# Side-chain changes in an antibody against a YybH family protein

The target was a YybH family protein from Bacillota: MSNKQAIIDKILKNEKAINERWNAGDYFGFLDCYIDDVTFVDPGIPSMFQSREEVRKKMELKFPYKEFPIVKSEYSNEKVVVSDGEDMAVLTYNLHNYIQGKNGKVLPLPLWHTTEVYQLIQGEWRIIHNHWSFAQVPELMESVQAIFTELAKED

The starting binder was an antibody Fv: VH: EVQLVQSGAEVKKPGESLKISCKGSGYKFTAYRIGWVRQMPGKGLEWMGIILVANSVTRYSPSFQGQVTISADKSISTAYLQWSSLKASDTAMYYCARVRLFFFWIFVPDYWGQGTLVTVSS VL: QSVLTQPPSVSGAPGQRVTISCTGSSSNLGILGFVHWYQQLPGTAPKLLIYGNNNRPSGVPDRFSGSKSGTSASLAITGLQSEDEADYYCQSFDLNIESIVFGGGTKLTVL

Structure prediction before any mutation:
């Protein structure tokens, strides 16, 4: 098997492990993969973050908040493109997360898209850029509205 | 039943310090945020800031940054709003509220304290 | 300085329908925006009336309803009753300021 295939397998394994940490309540574990001057885009924030510290600061108010834990993640369209020099890679995939309401009902969240740019630094694959977005804003709004409606029945 | 009970009314002079409290009960205090809202006499609601009580991370509205301190003691399920030096313009009703967060950007003050009237007069 | 704009007052007779508007911008009531509404009866704390644009918490009568279109939101009250006389506030989150923002409030008078 090629060195590129080994890189692909490692990047995918690490990404899924980071999402498992997130789902288990380790909301800052994903920062372990970031370089200090990472660029980061989040669909809820109009500006791009330009450091790991800015990402941490933004996330501190949002975490740890566990009222709606993610109980299932589905991955699709995973692709890793590895540079010919085998020192950079781009990961793209779709993420479909599910939350559980207080009554035990499992509800789908909107479909995520992500792009993650990796660089090999001192033998470690580190993220230098991460872009998260939703597939469509109308679909996002419909999904969030449906979740609100369902959770209101529990109240 | 979720309740937020605030400390009693205060009458103060300019330059004095003050710390008012908000005690939560009937829910897991550390799982939520507490926000503070000012309402000047005859005026509307103004957001002051918020604390995630589990780790004491705070964020202030720009107009209140540096003007007040928000804090919490999670061992007694209590949040605080504090001034180091009161001004007459601080005369207002102050509410605390429990804040739910949906996703990353949908903040909902869902249960409110009864209010603490602060009167600052010279 | 209200970031969200509400009319200062509205009025209606018992049994009528009234609406209260709340106007914002793309950063607070745009595509990613959600509006919440509060009722403040005279001398009391605000109470959550509507959240997530159109959801009623337990105990809120179905004659209260909410909607959002573009960067504007509306609270509707049908079958108006004298106990509905209160101040009503809209609220959202502004993505640029990164803060909760309120409307200026609307005094509802029942004639």
């Amino acid at each position: 098997m090629s060195n590129k295939q080994a890189i692909i397998d490692k990047i995918l394994k690490n990404e899924k492990a980071i999402n498992e940490r997130w789902n288990a309540g380790d909301y800052f574990g994903f920062l372990d993969c970031y370089i200090d001057d990472v660029t980061f885009v989040d669909p809820g924030i109009p500006s791009m973050f330009q450091s790991r510290e800015e990402v941490r600061k933004k996330m501190e108010l949002k975490f740890p908040y566990k009222e709606f834990p993610i109980v299932k993640s589905e991955y699709s369209n995973e692709k890793v493109v590895v540079s010919d020099g085998e020192d950079m890679a781009v990961l793209t995939y779709n993420l479909h997360n599910y939350i559980q309401g207080k009554n035990g009902k499992v509800l789908p969240l909107p479909l995520w898209h992500t792009t993650e740019v990796y660089q090999l630094i001192q033998g470690e694959w580190r993220i230098i850029h991460n872009h998260w977005s939703f597939a469509q804003v109308p679909e996002l709004m419909e999904s969030v509205q449906a979740i609100f409606t369902e959770l209101a029945k529990e109240d | 039943e979720v309740q937020l009970v605030q400390s009693g009314a205060e009458v103060k002079k300019p330059g004095e310090s003050l710390k008012i409290s908000c005690k939560g009960s009937g829910y897991k205090f550390t799982a939520y945020r507490i926000g503070w809202v000012r309402q000047m006499p005859g005026k509307g609601l103004e957001w002051m800031g918020i604390i995630l009580v589990a780790n004491s991370v705070t964020r202030y509205s720009p107009s209140f940054q540096g003007q007040v301190t928000i804090s919490a003691d999670k061992s007694i399920s209590t949040a605080y709003l504090q001034w180091s030096s009161l001004k007459a313009s601080d005369t207002a009703m102050y509410y605390c509220a429990r804040v739910r967060l949906f996703f990353f950007w949908i903040f909902v003050p869902d249960y409110w304290g009864q209010g603490t009237l602060v009167t600052v007069s010279s | 300085q209200s970031v969200l704009t509400q009319p200062p007052s509205v009025s209606g007779a018992p049994g009528q329908r009234v609406t209260i508007s709340c106007t914002g911008s793309s950063s607070n009531l745009g595509i990613l925006g959600f509006v919440h509404w509060y009722q403040q009866l005279p001398g009391t704390a605000p109470k959550l009336l509507i959240y997530g644009n159109n959801n009623r918490p337990s105990g809120v009568p179905d004659r209260f309803s909410g909607s959002k279109s573009g960067t504007s939101a509306s609270l509707a009250i049908t079958g108006l009753q004298s106990e509905d006389e209160a101040d009503y506030y809209c609220q959202s989150f502004d993505l640029n300021i990164e803060s909760i923002v309120f409307g200026g409030g609307t005094k509802l008078t029942v004639l």

The site combined a charged stretch, K57 to E67, with a largely hydrophobic helical face around M141, V144 and F148. The antibody's CDR-H3 loop reached both, along with the aromatic residues W22, W112 and F134.

Binder residues are tagged HC (heavy chain) or LC (light chain) and numbered sequentially along each chain; untagged residues belong to the target. All structures here were modeled, and every binding outcome is a prediction rather than a measurement.

## HC F102L + LC F34N + LC N55E

This variant scored far below the starting design and gave no reliable binding pose. HC F102, LC F34 and LC N55 had all rested against F148, with LC N55 also hydrogen-bonding to T149. Removing two rings and adding a charge probably suited this greasy surface poorly.

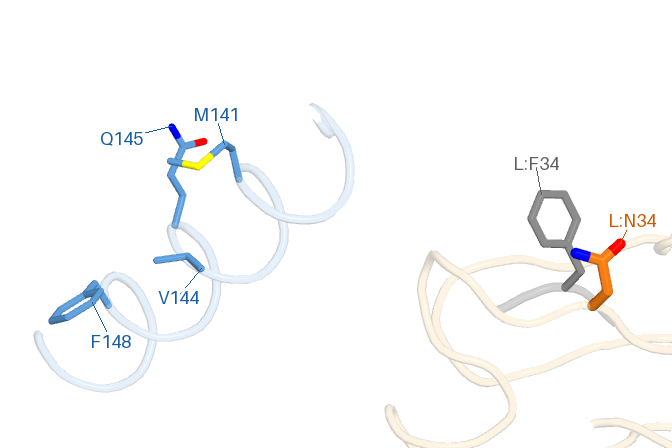
LC F34N is shown near M141, V144 and F148, with the old side chain gray, the new one orange and target residues blue. Only one of the repeated predictions is pictured each time, with dashes for its possible hydrogen bonds; a bond that most other predictions lack is treated as absent in the text.

## HC Y32M + LC E98D

The pair came out ahead in the prediction and became the working design. The shorter LC D98 kept its negative charge but switched its salt bridge from K58 to K62, while HC M32 only grazed E67, where tyrosine had packed. CDR-H3 also gained contacts with K62, I147 and A152. The new charge pairing may have helped, though neither change was tested alone.

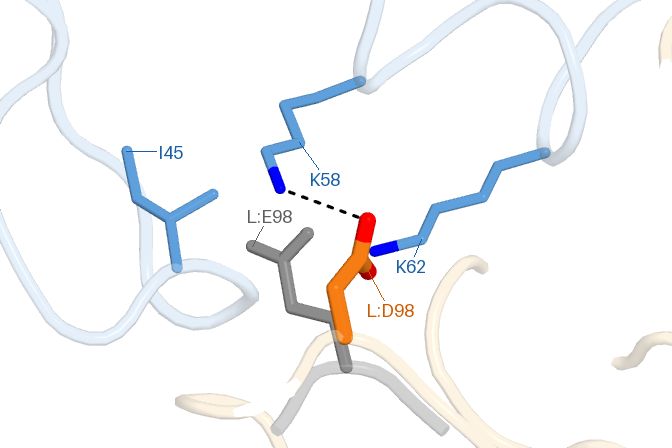
LC E98D is shown with I45, K58 and K62.

## HC V57F + HC R100K

These changes were predicted to destabilize the complex greatly. HC V57 had leaned on E60, and HC R100 had formed a salt bridge with E67. With no trustworthy pose, the cause was uncertain: phenylalanine may have been too bulky, or lysine may have lacked arginine's reach and hydrogen-bonding geometry.

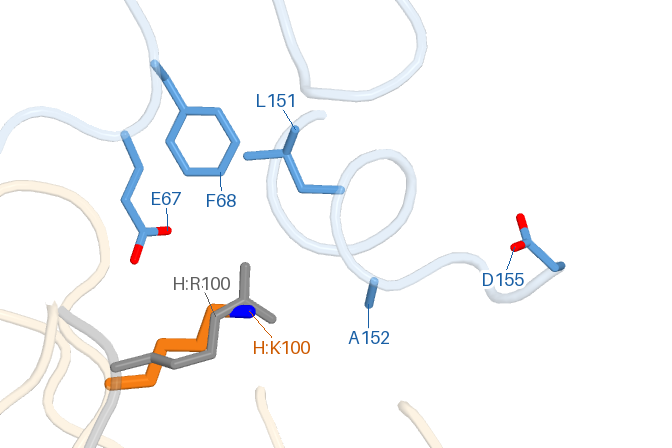
HC R100K appears with E67, F68 and D155.

## LC N55S + LC D98F

This combination fell far behind in the prediction, and its placement on the target was unresolved. LC N55 had hydrogen-bonded to T149, which the shorter serine might not reach. Phenylalanine could not replace the salt bridge from LC D98 to K62, a plausible cost beside a lysine-rich surface.

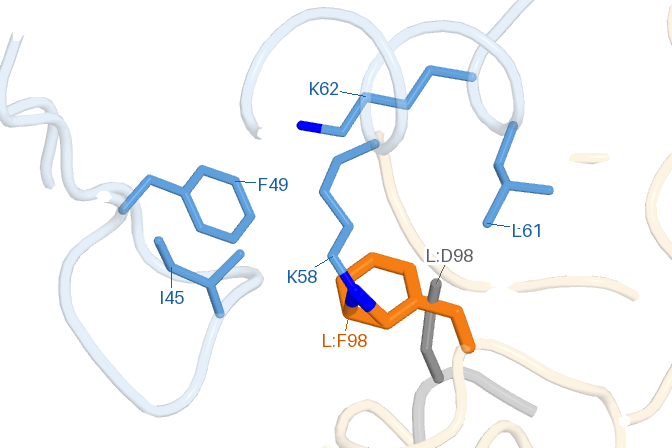
LC D98F is drawn with K58, L61 and K62.

## HC F107W + LC L32K + LC N54E

The variant scored about level with the working design and was not kept. HC W107 covered L61 and K62 as phenylalanine had. LC K32 traded packing on L140 for a hydrogen bond to the P43 backbone, and LC E54 lost the bond to Q145. The pose shifted, with gains and losses that may have canceled.

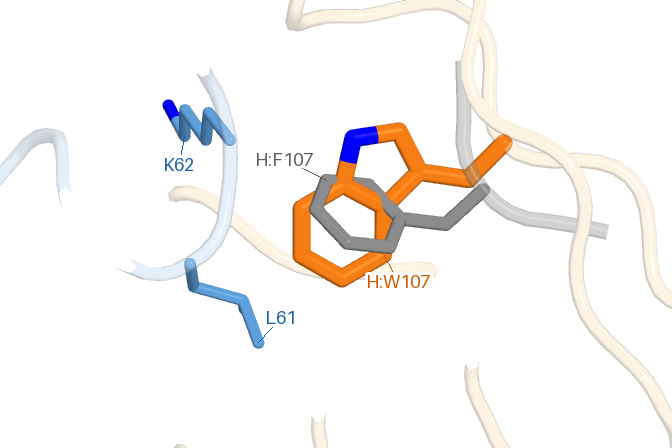
HC F107W is shown beside L61 and K62.

## HC A31G + LC N55I

Predicted stability hardly moved with this pair, so the working design stood. HC G31 gave up most of alanine's contact with Y65. LC I55 lost the hydrogen bond to T149 but lay against both F148 and T149, suggesting that nonpolar contact could stand in for it.

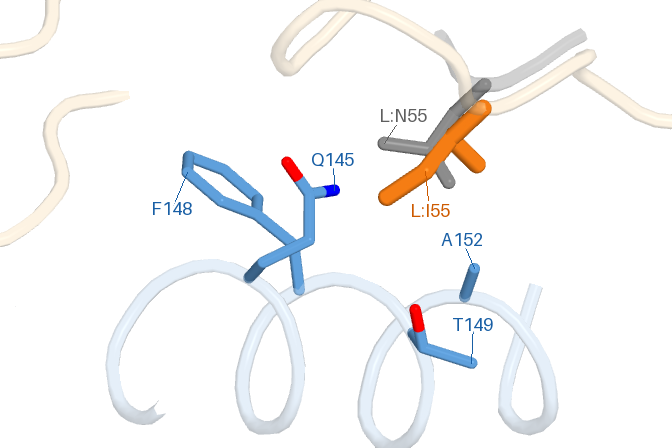
LC N55I appears with Q145, F148, T149 and A152.

## HC L52F + HC F104V + LC L32V

Together these scored far below the working design, without a dependable pose. HC F104 had nestled against P43, G44, K62 and W112, a space valine would struggle to fill. Shortening LC L32 beside L140, or enlarging HC L52 near E60 and L61, could also have contributed.

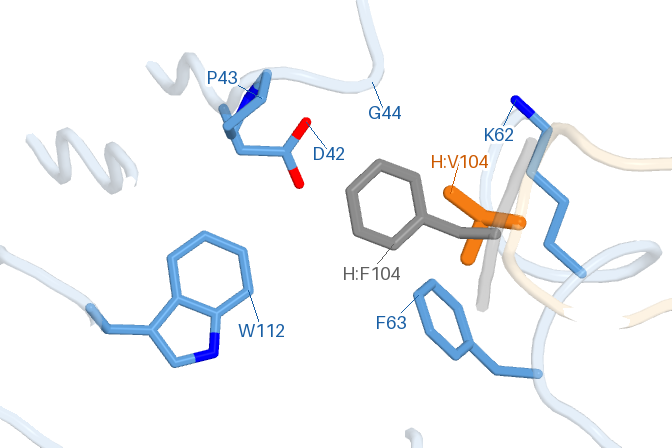
HC F104V is laid onto the earlier design's pose, with P43, G44, K62 and W112.

## HC L101V + HC F104L

These two changes came out behind in the prediction. HC V101 still met K62. HC L104 kept K62 too, but exchanged P43, G44 and W112 for M59 and F63. As the pose shifted, HC F102 lost F148, L151 and A152, so smaller side chains may have unseated the loop despite staying hydrophobic.

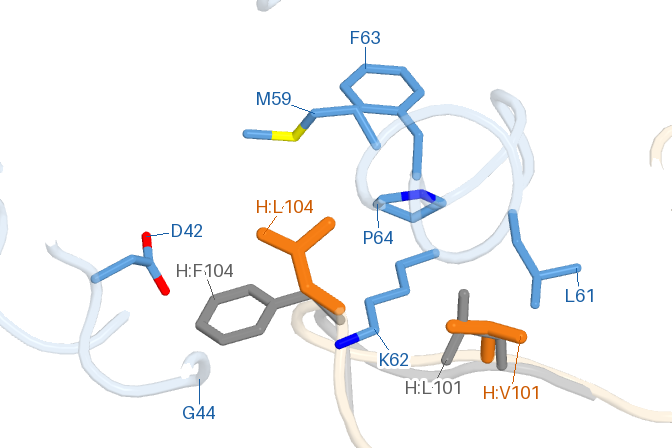
HC F104L and HC L101V are shown with G44, M59, K62 and F63.

## LC F34V + LC N54Y

The prediction put this variant roughly even with the working design, and it was set aside. LC F34 had spanned M141, V144, Q145 and F148, whereas valine only brushed M141. LC Y54 packed against Q145 in place of a hydrogen bond. The contacts did not explain why losing so much packing cost so little.

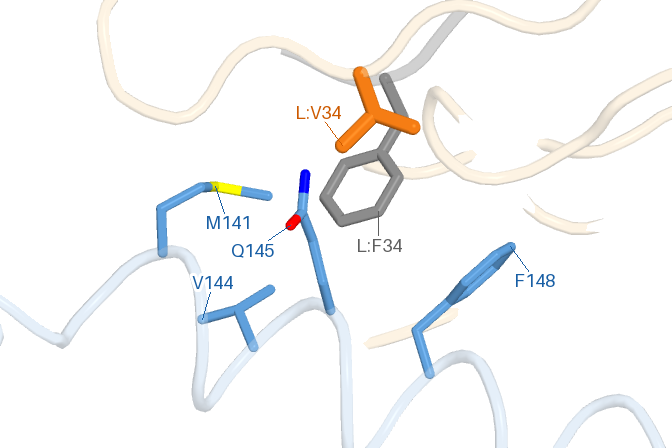
LC F34V is drawn with M141, V144, Q145 and F148.

## HC M32Y + LC G52L + LC N55V

This set was predicted to stabilize the complex and became the working design. Local contacts offered little explanation: the restored HC Y32 only skimmed E67, like methionine, while LC L52 and LC V55 lost the hydrogen bonds to Q145 and T149 and found no stable partners. The benefit may have come from a shifted pose, which brought HC F103 onto F134, HC W105 onto G44 and LC I31 onto E139, although HC F102 lost its helix contacts.

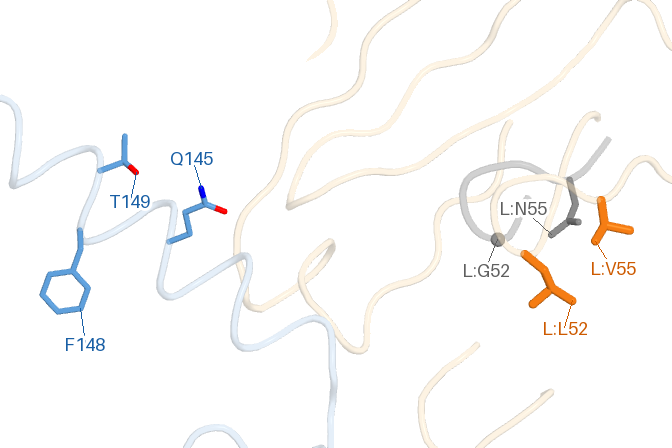
LC N55V and LC G52L appear with Q145, F148 and T149.

## HC A31G + HC R33G + HC R59L

The variant scored far below the new working design. HC R33 and HC R59 had hydrogen-bonded to the backbones of L61 and K57, respectively, and both bonds vanished, though HC L59 still touched L61. HC G31 lost a faint contact with Y65. The pose moved, separating HC I50 from L61 and HC L101 from K62, which suggested that the arginines had helped anchor this edge.

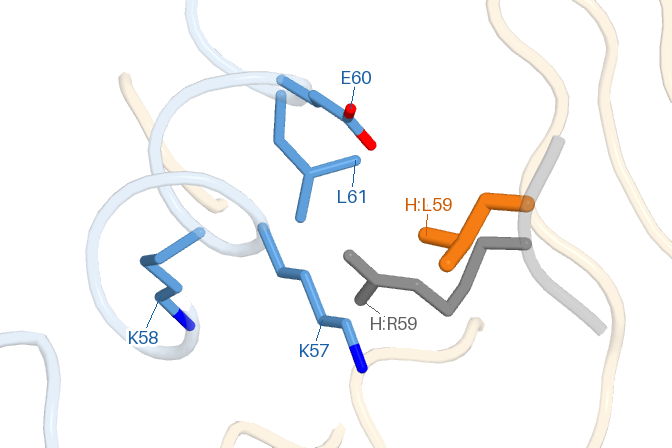
HC R59L is shown with K57, K58, E60 and L61.

## HC F104D + LC L32F + LC N96W

These changes were predicted to destabilize the complex. HC D104 formed salt bridges with K62 and K66, but lost the ring's contact with W22 and sat near the like-charged D42. LC F32 kept P43 and added F134, which HC W105 lost, while LC W96 stayed on P46. Charge repulsion and lost aromatic packing probably outweighed the new salt bridges.

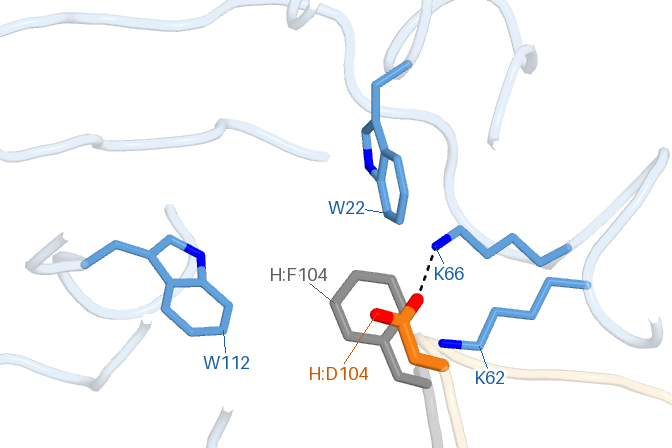
HC F104D is drawn with W22, K62, K66 and W112.

## HC A31R + LC L52G

This pair scored above the working design and replaced it. Restoring LC G52 recovered the backbone hydrogen bond to Q145, perhaps because glycine allowed a closer approach. HC R31 made only glancing contact with Y65 and E67. In the shifted pose, HC Y32 hydrogen-bonded to E67 and HC R33 to the P64 backbone, while contacts with F68, L109 and E139 were lost.

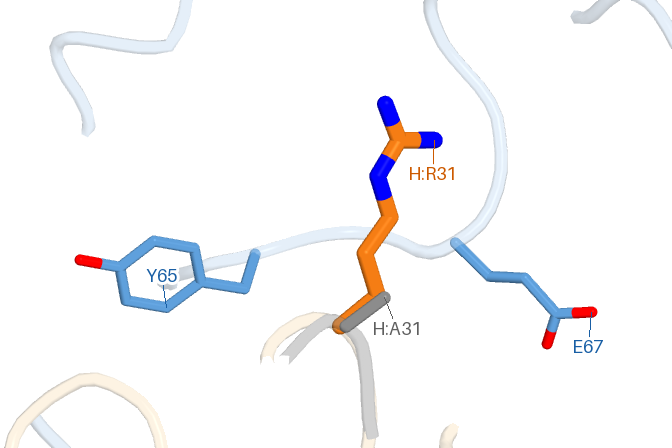
HC A31R appears with Y65 and E67, with the old binder laid onto the new pose.

## HC R59Y + LC V55F

In the prediction, this variant came out far behind, with no convincing pose. HC R59 had bonded to the K57 backbone, paired with E60 and lain against L61, a combination that uncharged tyrosine could not reproduce. LC V55 had by now settled against F148, where a ring may have been too large.

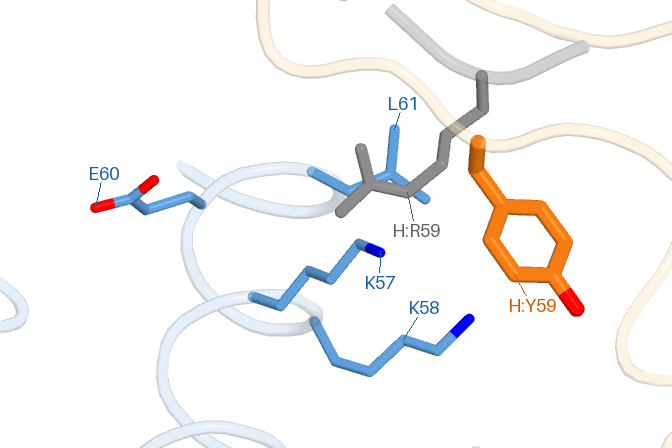
HC R59Y is shown with K57, K58, E60 and L61.

## HC N55V + LC V55M

A large destabilization was predicted for this pair. HC V55 lightly touched Y65 instead of E60 and P64, and LC M55 kept F148 while adding T149. Elsewhere, contacts with K66, P43 and D155 disappeared as others formed with I147, K62 and W112. This mixed exchange did not account for the size of the drop.

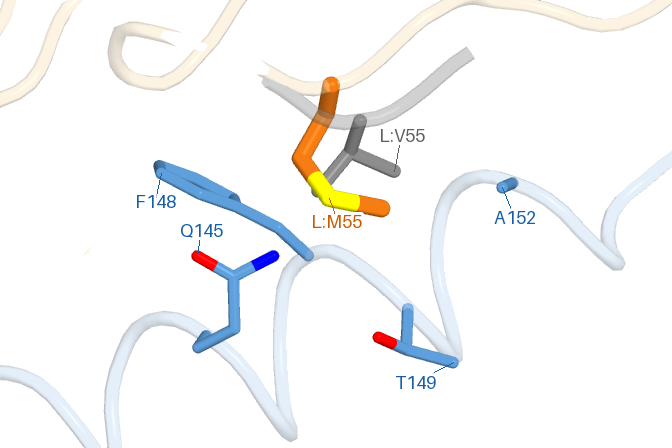
LC V55M is drawn with Q145, F148, T149 and A152.

## The final design: HC A31R + LC N55V + LC E98D

The best design carried these three net changes: VH: EVQLVQSGAEVKKPGESLKISCKGSGYKFTRYRIGWVRQMPGKGLEWMGIILVANSVTRYSPSFQGQVTISADKSISTAYLQWSSLKASDTAMYYCARVRLFFFWIFVPDYWGQGTLVTVSS VL: QSVLTQPPSVSGAPGQRVTISCTGSSSNLGILGFVHWYQQLPGTAPKLLIYGNNVRPSGVPDRFSGSKSGTSASLAITGLQSEDEADYYCQSFDLNIDSIVFGGGTKLTVL

It scored far above the start, and its interface was modeled with moderate confidence.

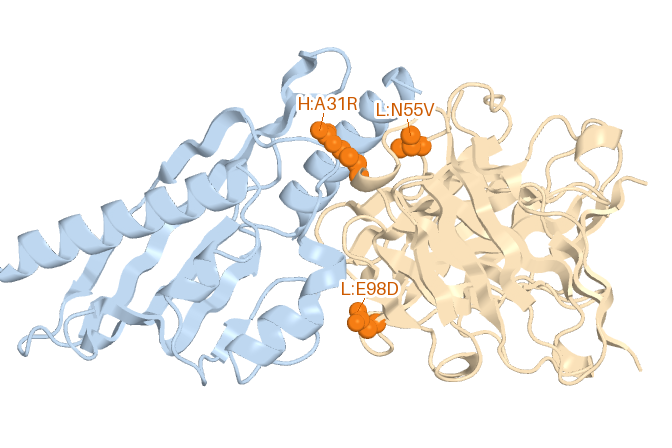
The whole final complex shows the target in pale blue, the binder in pale orange, and side chains that differ from the start as orange spheres.

## What this target wants from a binder

The predictions favored an aromatic CDR-H3 at the center: HC F104 against W22, K62 and F63, HC F103 and HC W105 against F134, and HC F102 against F148. Every variant that replaced HC F104, whether with valine, leucine or aspartate, fell behind.

Along the charged stretch, they favored complementary charges and hydrogen-bond donors: HC R59 for E60 and the K57 backbone, HC R33 for the L61 and P64 backbones, HC R100 for E67 and D155, and LC D98 for K62. Beside the helix, the best model used tiny LC G52 at Q145 and compact, hydrophobic LC V55 at F148. Isoleucine appeared tolerable at LC 55, as did valine at LC 34.

Because changes always came in groups, these preferences remain inferences. On that footing, the predictions argued against shrinking or charging HC F104, replacing the anchoring arginines, removing the acid at LC 98, or putting a long, aromatic or acidic side chain at LC 55.